# Mutating a minibinder against a Mor domain protein

The target was a Mor transcription activator domain-containing protein from Pasteurellaceae.

Target sequence: MASKRAKDDLNAFVKGVHKAVSTATKEKLKGEALSARIIELIYEDIGGLVIYVPRGFREHTTARNQLIIEQYNGQNVKELAHMFGLSEQWIYKILSTALEKKRQEEETEDETN

Starting binder: SELERIKRFAREQIQLLLYIADQVAKDDSPEDRIAYRHLFSAARELLFLLREIEEEQAEEAAQ

Predicted complex (target, then binder):
Amino acid sequence: MASKRAKDDLNAFVKGVHKAVSTATKEKLKGEALSARIIELIYEDIGGLVIYVPRGFREHTTARNQLIIEQYNGQNVKELAHMFGLSEQWIYKILSTALEKKRQEEETEDETN
Amino acid sequence: SELERIKRFAREQIQLLLYIADQVAKDDSPEDRIAYRHLFSAARELLFLLREIEEEQAEEAAQ
């Protein structure tokens, strides 16, 4: 059962990515014209759209790492590596770096408080 | 196959949505915070759906 029509076409592409972020946050825009009007209301012209992956895409990974950290359950490094297209070593590095940054931030904030 | 194509689409969109989330996170307006939460949540939901698809495929392959 072709995964119920691929989970109803990925939940109707997550309901038009929450209706293109509530129509670009009711068009009060902001950062980089609210990220290029949430990439033109999530690919409004999909029929002819070439999905462009911006240069530097991998260098802007903070949200990706946050999702990885959120999804980590102590036992699922192989699954995370598979899902995000990263090596297990990269996943371990993300987890390890996040813990070290948190520890350093706590030490610095305590000293400056 | 159609299923593999949709799974690849999901992986690509997860990455792109998280990239957009990083862009709006550069600013700290209410609109940027709202957009960040929507984008991150959508990526999380795609990941959940992708995980379910892969689990169902693994179960079918084990039969």

Nothing was measured: all structures and effects on binding were computed predictions.

## The faces of the two binder helices

The first candidate changed the binder's F to L at position 40 and E to F at position 54, both in helix 2. Think of the pair as a predicted downgrade to binding. F40 had rested against target A63, Q66 and L67, whereas the smaller leucine only grazed A63 and L67. F54 gave up a hydrogen bond to target H82 and packing against M83. Either loss could have mattered, and the starting binder remained the working design.

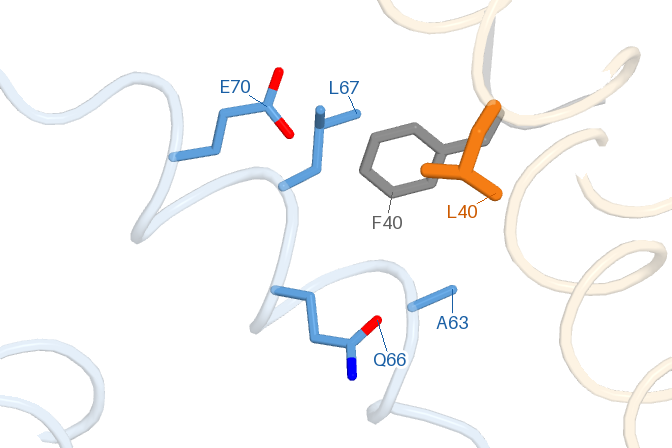
F to L at position 40 beside target A63, Q66, L67 and E70, with the old side chain gray, the new one orange and target residues blue. Dashes in these pictures mark polar contacts in a single prediction; only those that persist from model to model count as bonds in the text.

Next came F to L at position 9, L to Q at 16, V to N at 24 and D to N at 32. Predicted affinity increased, and this became the working design. The binder shifted, with position 9 moving from target F13 to V14 and H18, and position 16 from target Y43 to V21. N24 hydrogen-bonded to target S35, and N32 to target E32, an acid that plausibly preferred an amide neighbor. No mutation could be credited alone.

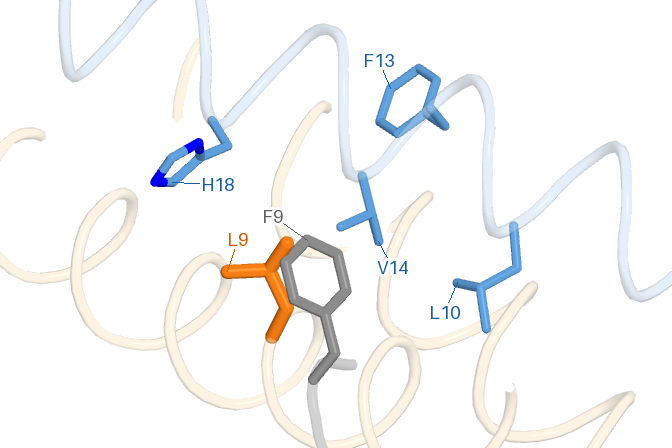
F to L at position 9, with target L10, F13, V14 and H18.

Introduced together, L to W at position 17 and E to D at 56 were a large setback for predicted binding. No reliable pose emerged. L17 had lain against target V17, where tryptophan may have been too bulky, and aspartate may have been too short to keep E56's hydrogen bond to the target's S3 backbone.

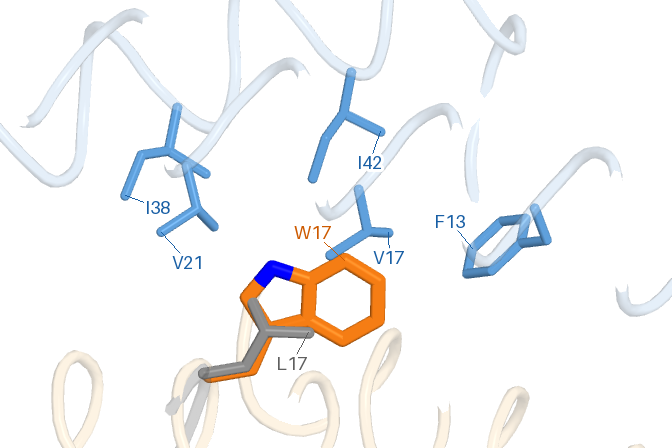
L to W at position 17, overlaid on the earlier pose, with target F13, V17, V21, I38 and I42.

With K to R at position 7 and H to S at 38, the binder was expected to bind less strongly. Position 7 only brushed target L10 either way. H38, however, had nestled against target I39, Y43 and I51 and hydrogen-bonded to Y43. The small serine reached only I39, making it the likelier cause.

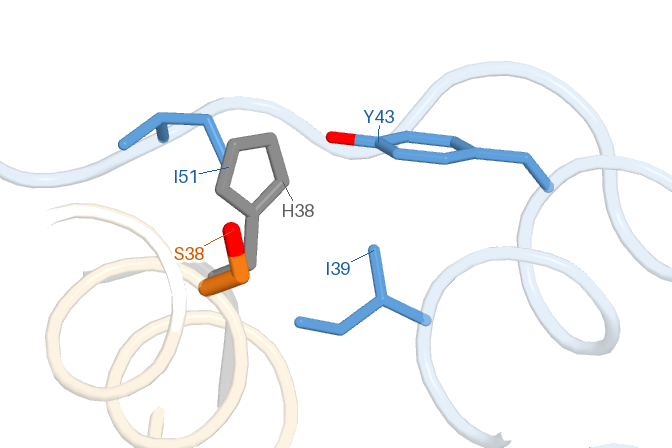
H to S at position 38, with target I39, Y43 and I51.

The next candidate, F to V at position 48 with E to K at 56, amounted to a predicted downgrade. Valine lost a faint contact with target Q71. Lysine still touched target A2 but lost the hydrogen bond to the S3 backbone, perhaps because it could not act as an acceptor. New packing by binder R51 and I53 did not compensate.

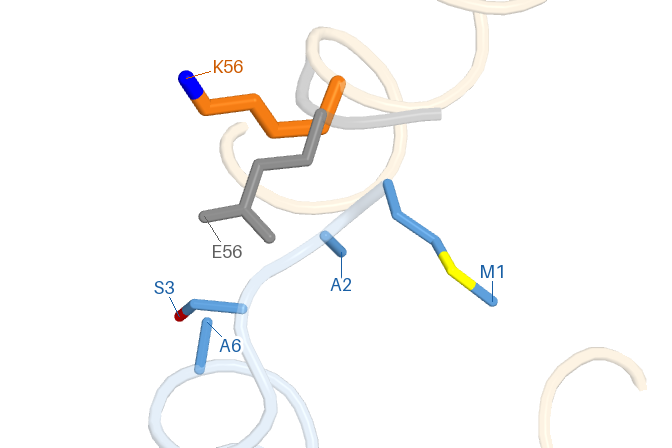
E to K at position 56, with target M1, A2, S3 and A6.

Following H to L at position 38, R to A at 44 and R to Q at 51, predicted affinity fell sharply. The binder could not be placed with confidence. The mutations removed H38's hydrogen-bonding ring, R44's long reach to target Y52 and L67, and the charge that had paired R51 with target E79, probably loosening much of helix 2.

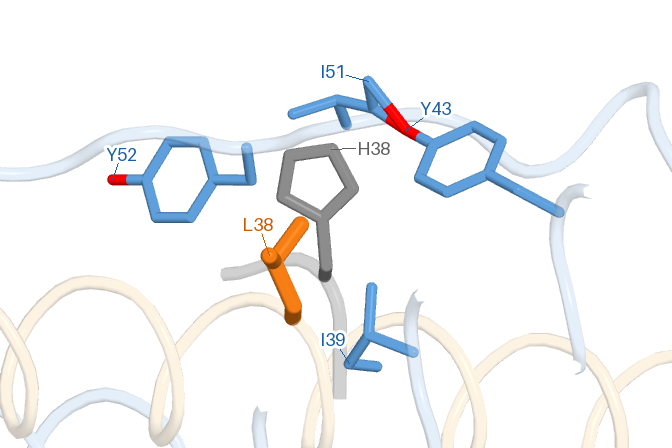
H to L at position 38, with target I39, Y43, I51 and Y52.

## The target's N-terminal helices and the patch around its L67

Combined in one candidate, Q to L at position 16, N to S at 32, E to R at 45 and Q to E at 57 were a major predicted setback. Serine lost the hydrogen bond to target E32, and L16 met target I42 instead of V21. The pose shifted, and helix 1 lost contacts with target N11 and V14. Position 45 stayed against target F13 and position 57 still had no lasting partner, so the first two mutations seemed more suspect.

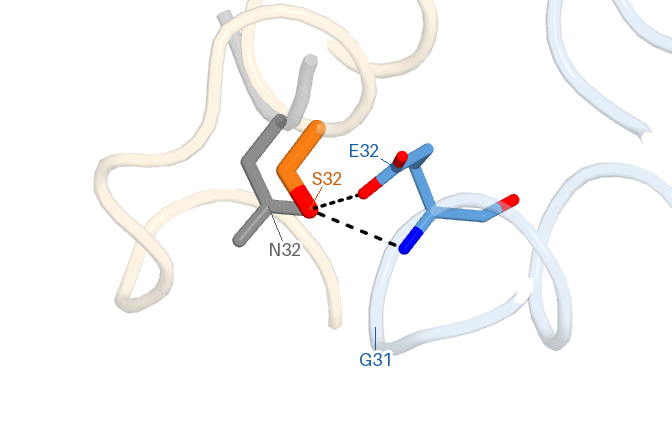
N to S at position 32, with the old binder overlaid on the new pose beside target G31 and E32.

Given A to I at position 10, Q to F at 16 and F to R at 40, the binder was expected to bind far less strongly. Its pose was uncertain. Larger side chains may have crowded target V14 and V21, while arginine replaced a ring that had fitted among target Y52, A63, Q66, L67 and E70.

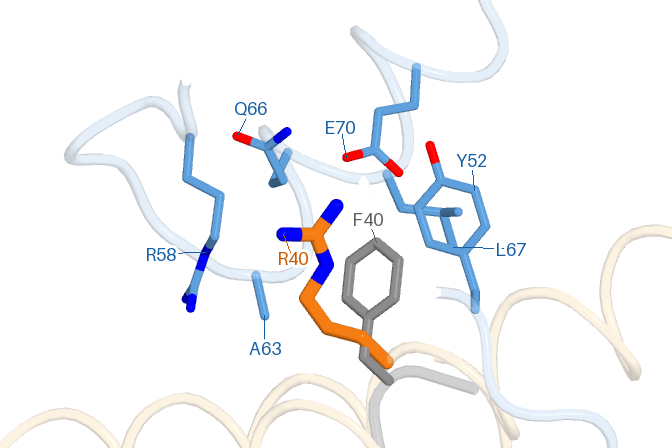
F to R at position 40, overlaid on the earlier pose, with target Y52, A63, Q66, L67 and E70.

Think of A to E at position 35 with L to I at 46 as a severe predicted downgrade. No dependable complex was found. A35 had sat near target S35 and I39, where an acid may have been unwelcome. L46 had packed against target F13, V14 and V17, and isoleucine, branching closer to the backbone, may have fitted poorly.

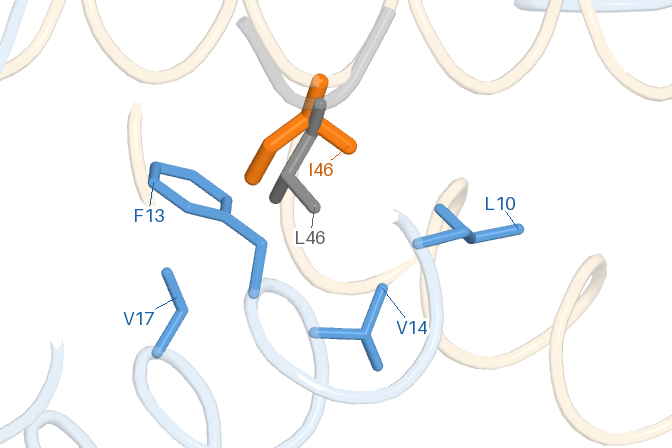
L to I at position 46, overlaid on the earlier pose, with target L10, F13, V14 and V17.

After E to R at position 45, L to P at 46, I to F at 53 and E to A at 54, computed affinity dropped steeply. The binder had no clear placement. Proline probably disrupted helix 2, phenylalanine may have overfilled I53's spot against target A2, A6 and K7, and alanine could not keep the hydrogen bond to target H82.

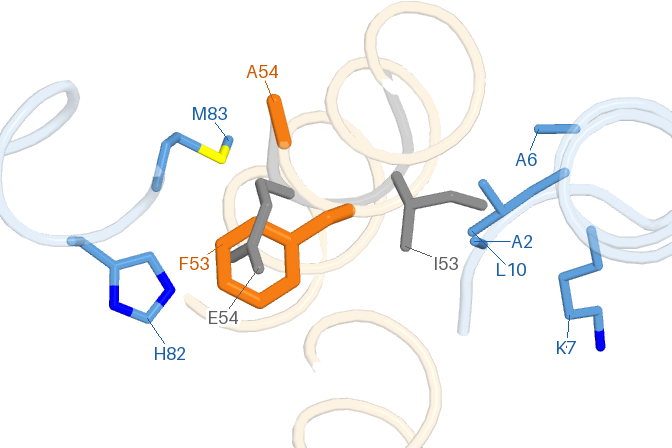
I to F at position 53 and E to A at 54, overlaid on the earlier pose, with target A2, A6, K7, H82 and M83.

Introduced into helix 1, I to V at position 6, I to A at 14 and L to I at 18 were a large setback for modelled binding. The binder adopted a different pose. Position 6 moved from target L10 and N11 to K7, position 14 lost its light touch on target F84, and position 18 left target A63, R64 and L67. Staying hydrophobic was apparently not enough when size and shape changed.

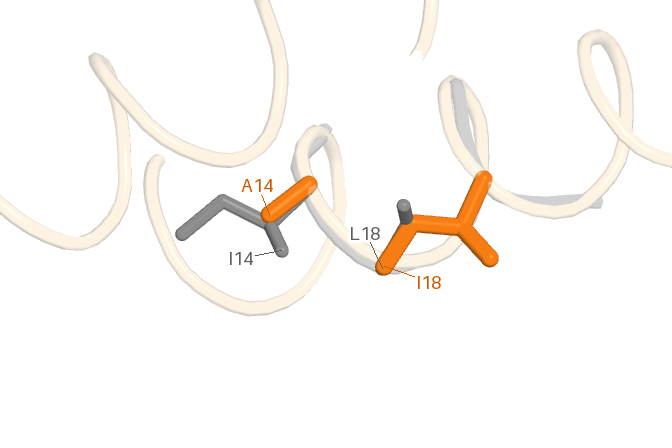
L to I at position 18 and I to A at 14, with the old binder overlaid on the new pose.

With F to Y at position 40 and E to Q at 45, the binder was predicted to bind more strongly, and both mutations entered the working design. Tyrosine kept most of the ring's packing and added hydrogen bonds to target E70 and the backbone of Q66 and L67, suggesting that polar partners had been available for a hydroxyl. The uncharged Q45 touched target L49 as well as F13 and may also have helped.

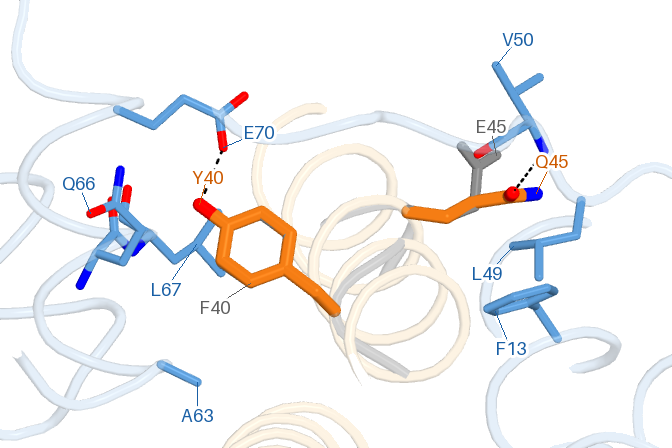
F to Y at position 40 and E to Q at 45, with target F13, L49, Q66, L67 and E70.

## Backbone contacts and their hydrophobic surroundings

Q to N at position 15 with E to D at 52 counted as roughly neutral for predicted binding, and the pair was not kept. The shorter amide still hydrogen-bonded to the target's F84 backbone. D52 lost contact with target A6, and binder R51 lost its salt bridge to target E79, so neither contact appeared essential.

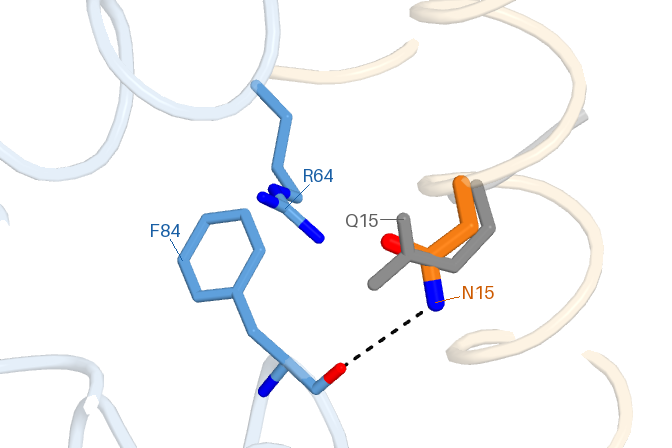
Q to N at position 15, with target R64 and F84.

Following L to W at position 9, L to Q at 18, L to R at 46 and E to F at 56, predicted affinity fell far below the working design's. No trustworthy pose remained. Arginine would have brought a charge against the target's nonpolar F13, V14 and V17. The other mutations replaced two more packed leucines and E56's hydrogen-bonding group, leaving several possible causes.

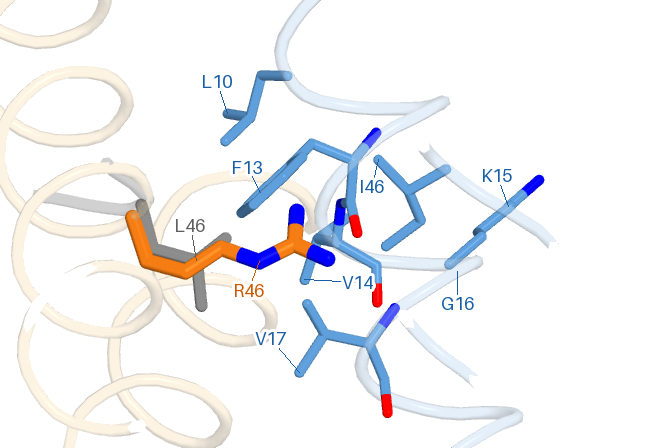
L to R at position 46, overlaid on the earlier pose, with target L10, F13, V14 and V17.

Made together, R to S at position 11, Q to N at 15 and Q to E at 23 were about neutral for modelled binding and were not carried forward. Position 11 traded a hydrogen bond to target H82 for one to the M83 backbone. N15 again held the target's F84 backbone, and position 23 stayed out of steady contact.

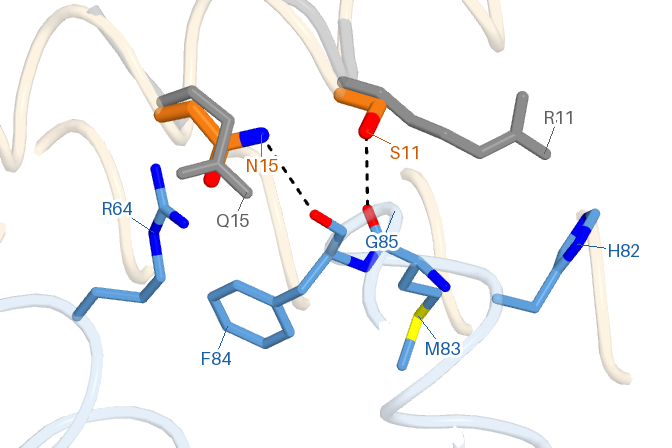
R to S at position 11 and Q to N at 15, with target R64, H82, M83 and F84.

Carrying D to L at position 22 and D to K at 27, the binder was expected to bind much less strongly. It had no convincing pose. Lysine might have eased repulsion between the binder's loop and target E32, but leucine could not reproduce D22's hydrogen bond to the target's A63 backbone, the likelier source of harm.

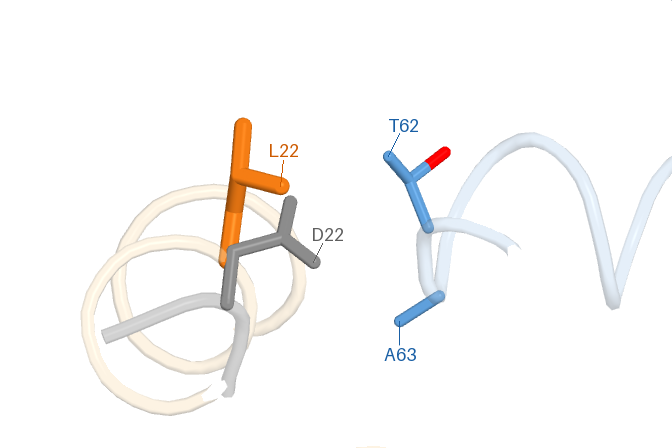
D to L at position 22, with target T62 and A63.

Think of S to K at position 41, E to V at 54 and E to D at 60 as a large predicted downgrade. The binder's position was unresolved. S41 had fitted against target L49 and I51 while hydrogen-bonding to the Y52 backbone, probably leaving little room for lysine. Valine could not bond to target H82, and aspartate may have fallen short of the target's M1 backbone.

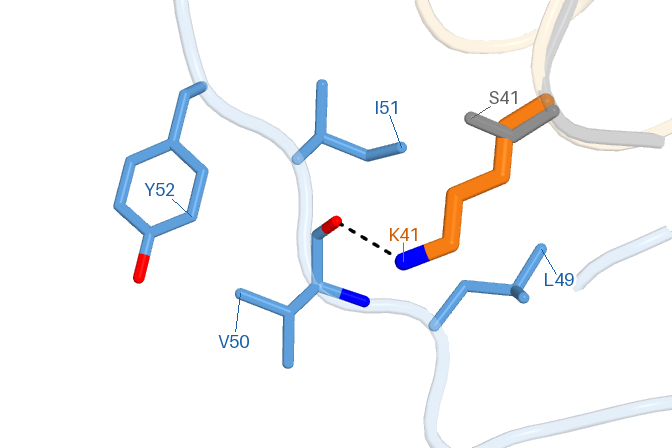
S to K at position 41, with target L49, V50, I51 and Y52.

## The target helix around S35

After I to S at position 20, R to G at 44, L to A at 49 and R to N at 51, computed affinity decreased greatly. No pose was well supported. Every mutation shortened a contacting side chain: I20 had covered target L34 and I38, binder L49 had met target D9, L10 and F13, and the arginines had paired with target E70 and E79. Glycine may also have weakened helix 2.

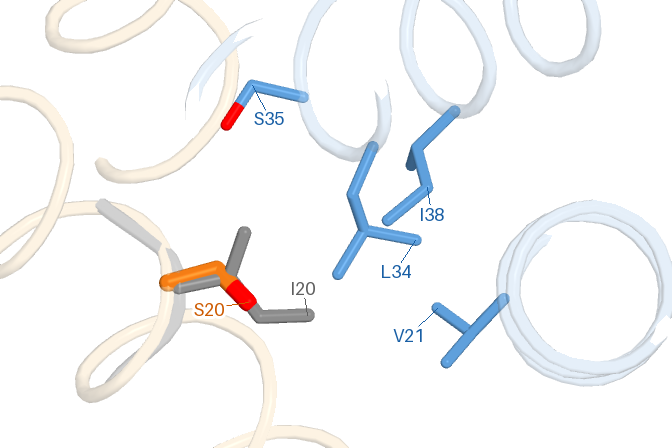
I to S at position 20, overlaid on the earlier pose, with target V21, L34, S35 and I38.

Introduced into the working design, Q to N at position 15, P to E at 30 and A to L at 35 improved predicted binding and were kept. Where alanine had only skimmed the surface, leucine lay against target E32, S35, A36 and I39. N15 retained its backbone hydrogen bond and E30 made no stable contact, so the fuller packing at position 35 was the likeliest explanation, though it was never tested alone.

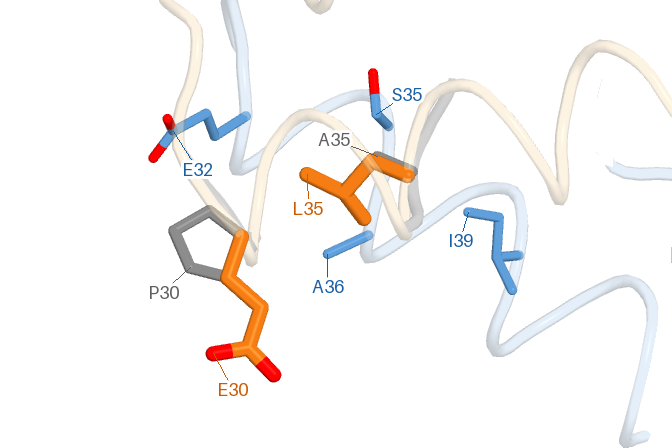
A to L at position 35 and P to E at 30, with target E32, S35, A36 and I39.

## The whole interface

That candidate was the best overall, with a confidently modelled interface and far better predicted binding than the start. It carried L9, N15, Q16, N24, E30, N32, L35, Y40 and Q45.

Final binder: SELERIKRLAREQINQLLYIADQNAKDDSEENRILYRHLYSAARQLLFLLREIEEEQAEEAAQ

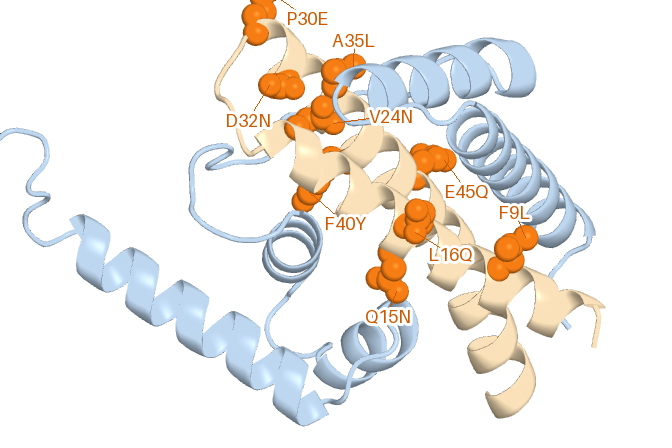
The final complex, with the target pale blue, the binder pale orange and side chains that differ from the start as orange spheres.

The predictions favored closely fitting aliphatic side chains: binder I6, L9, L17, L46, L49 and I53 along the target's first helix, L18 against target A63 and L67, and I20 and L35 on the helix around target S35. At position 40 they preferred an aromatic ring with a hydroxyl. They also favored keeping polar binder residues with defined target partners: D22 with the A63 backbone, H38 with Y43, a small S41 with the Y52 backbone, R44 with E70, E54 with H82, and E56 with S3. Either amide served at position 15.

The predictions went against candidates that shrank packed side chains, swapped leucine for isoleucine at 18 or 46, added bulk at 17 or 41, or placed charge at 35, 40 or 46. Because mutations always came in groups, each of these preferences remained an inference.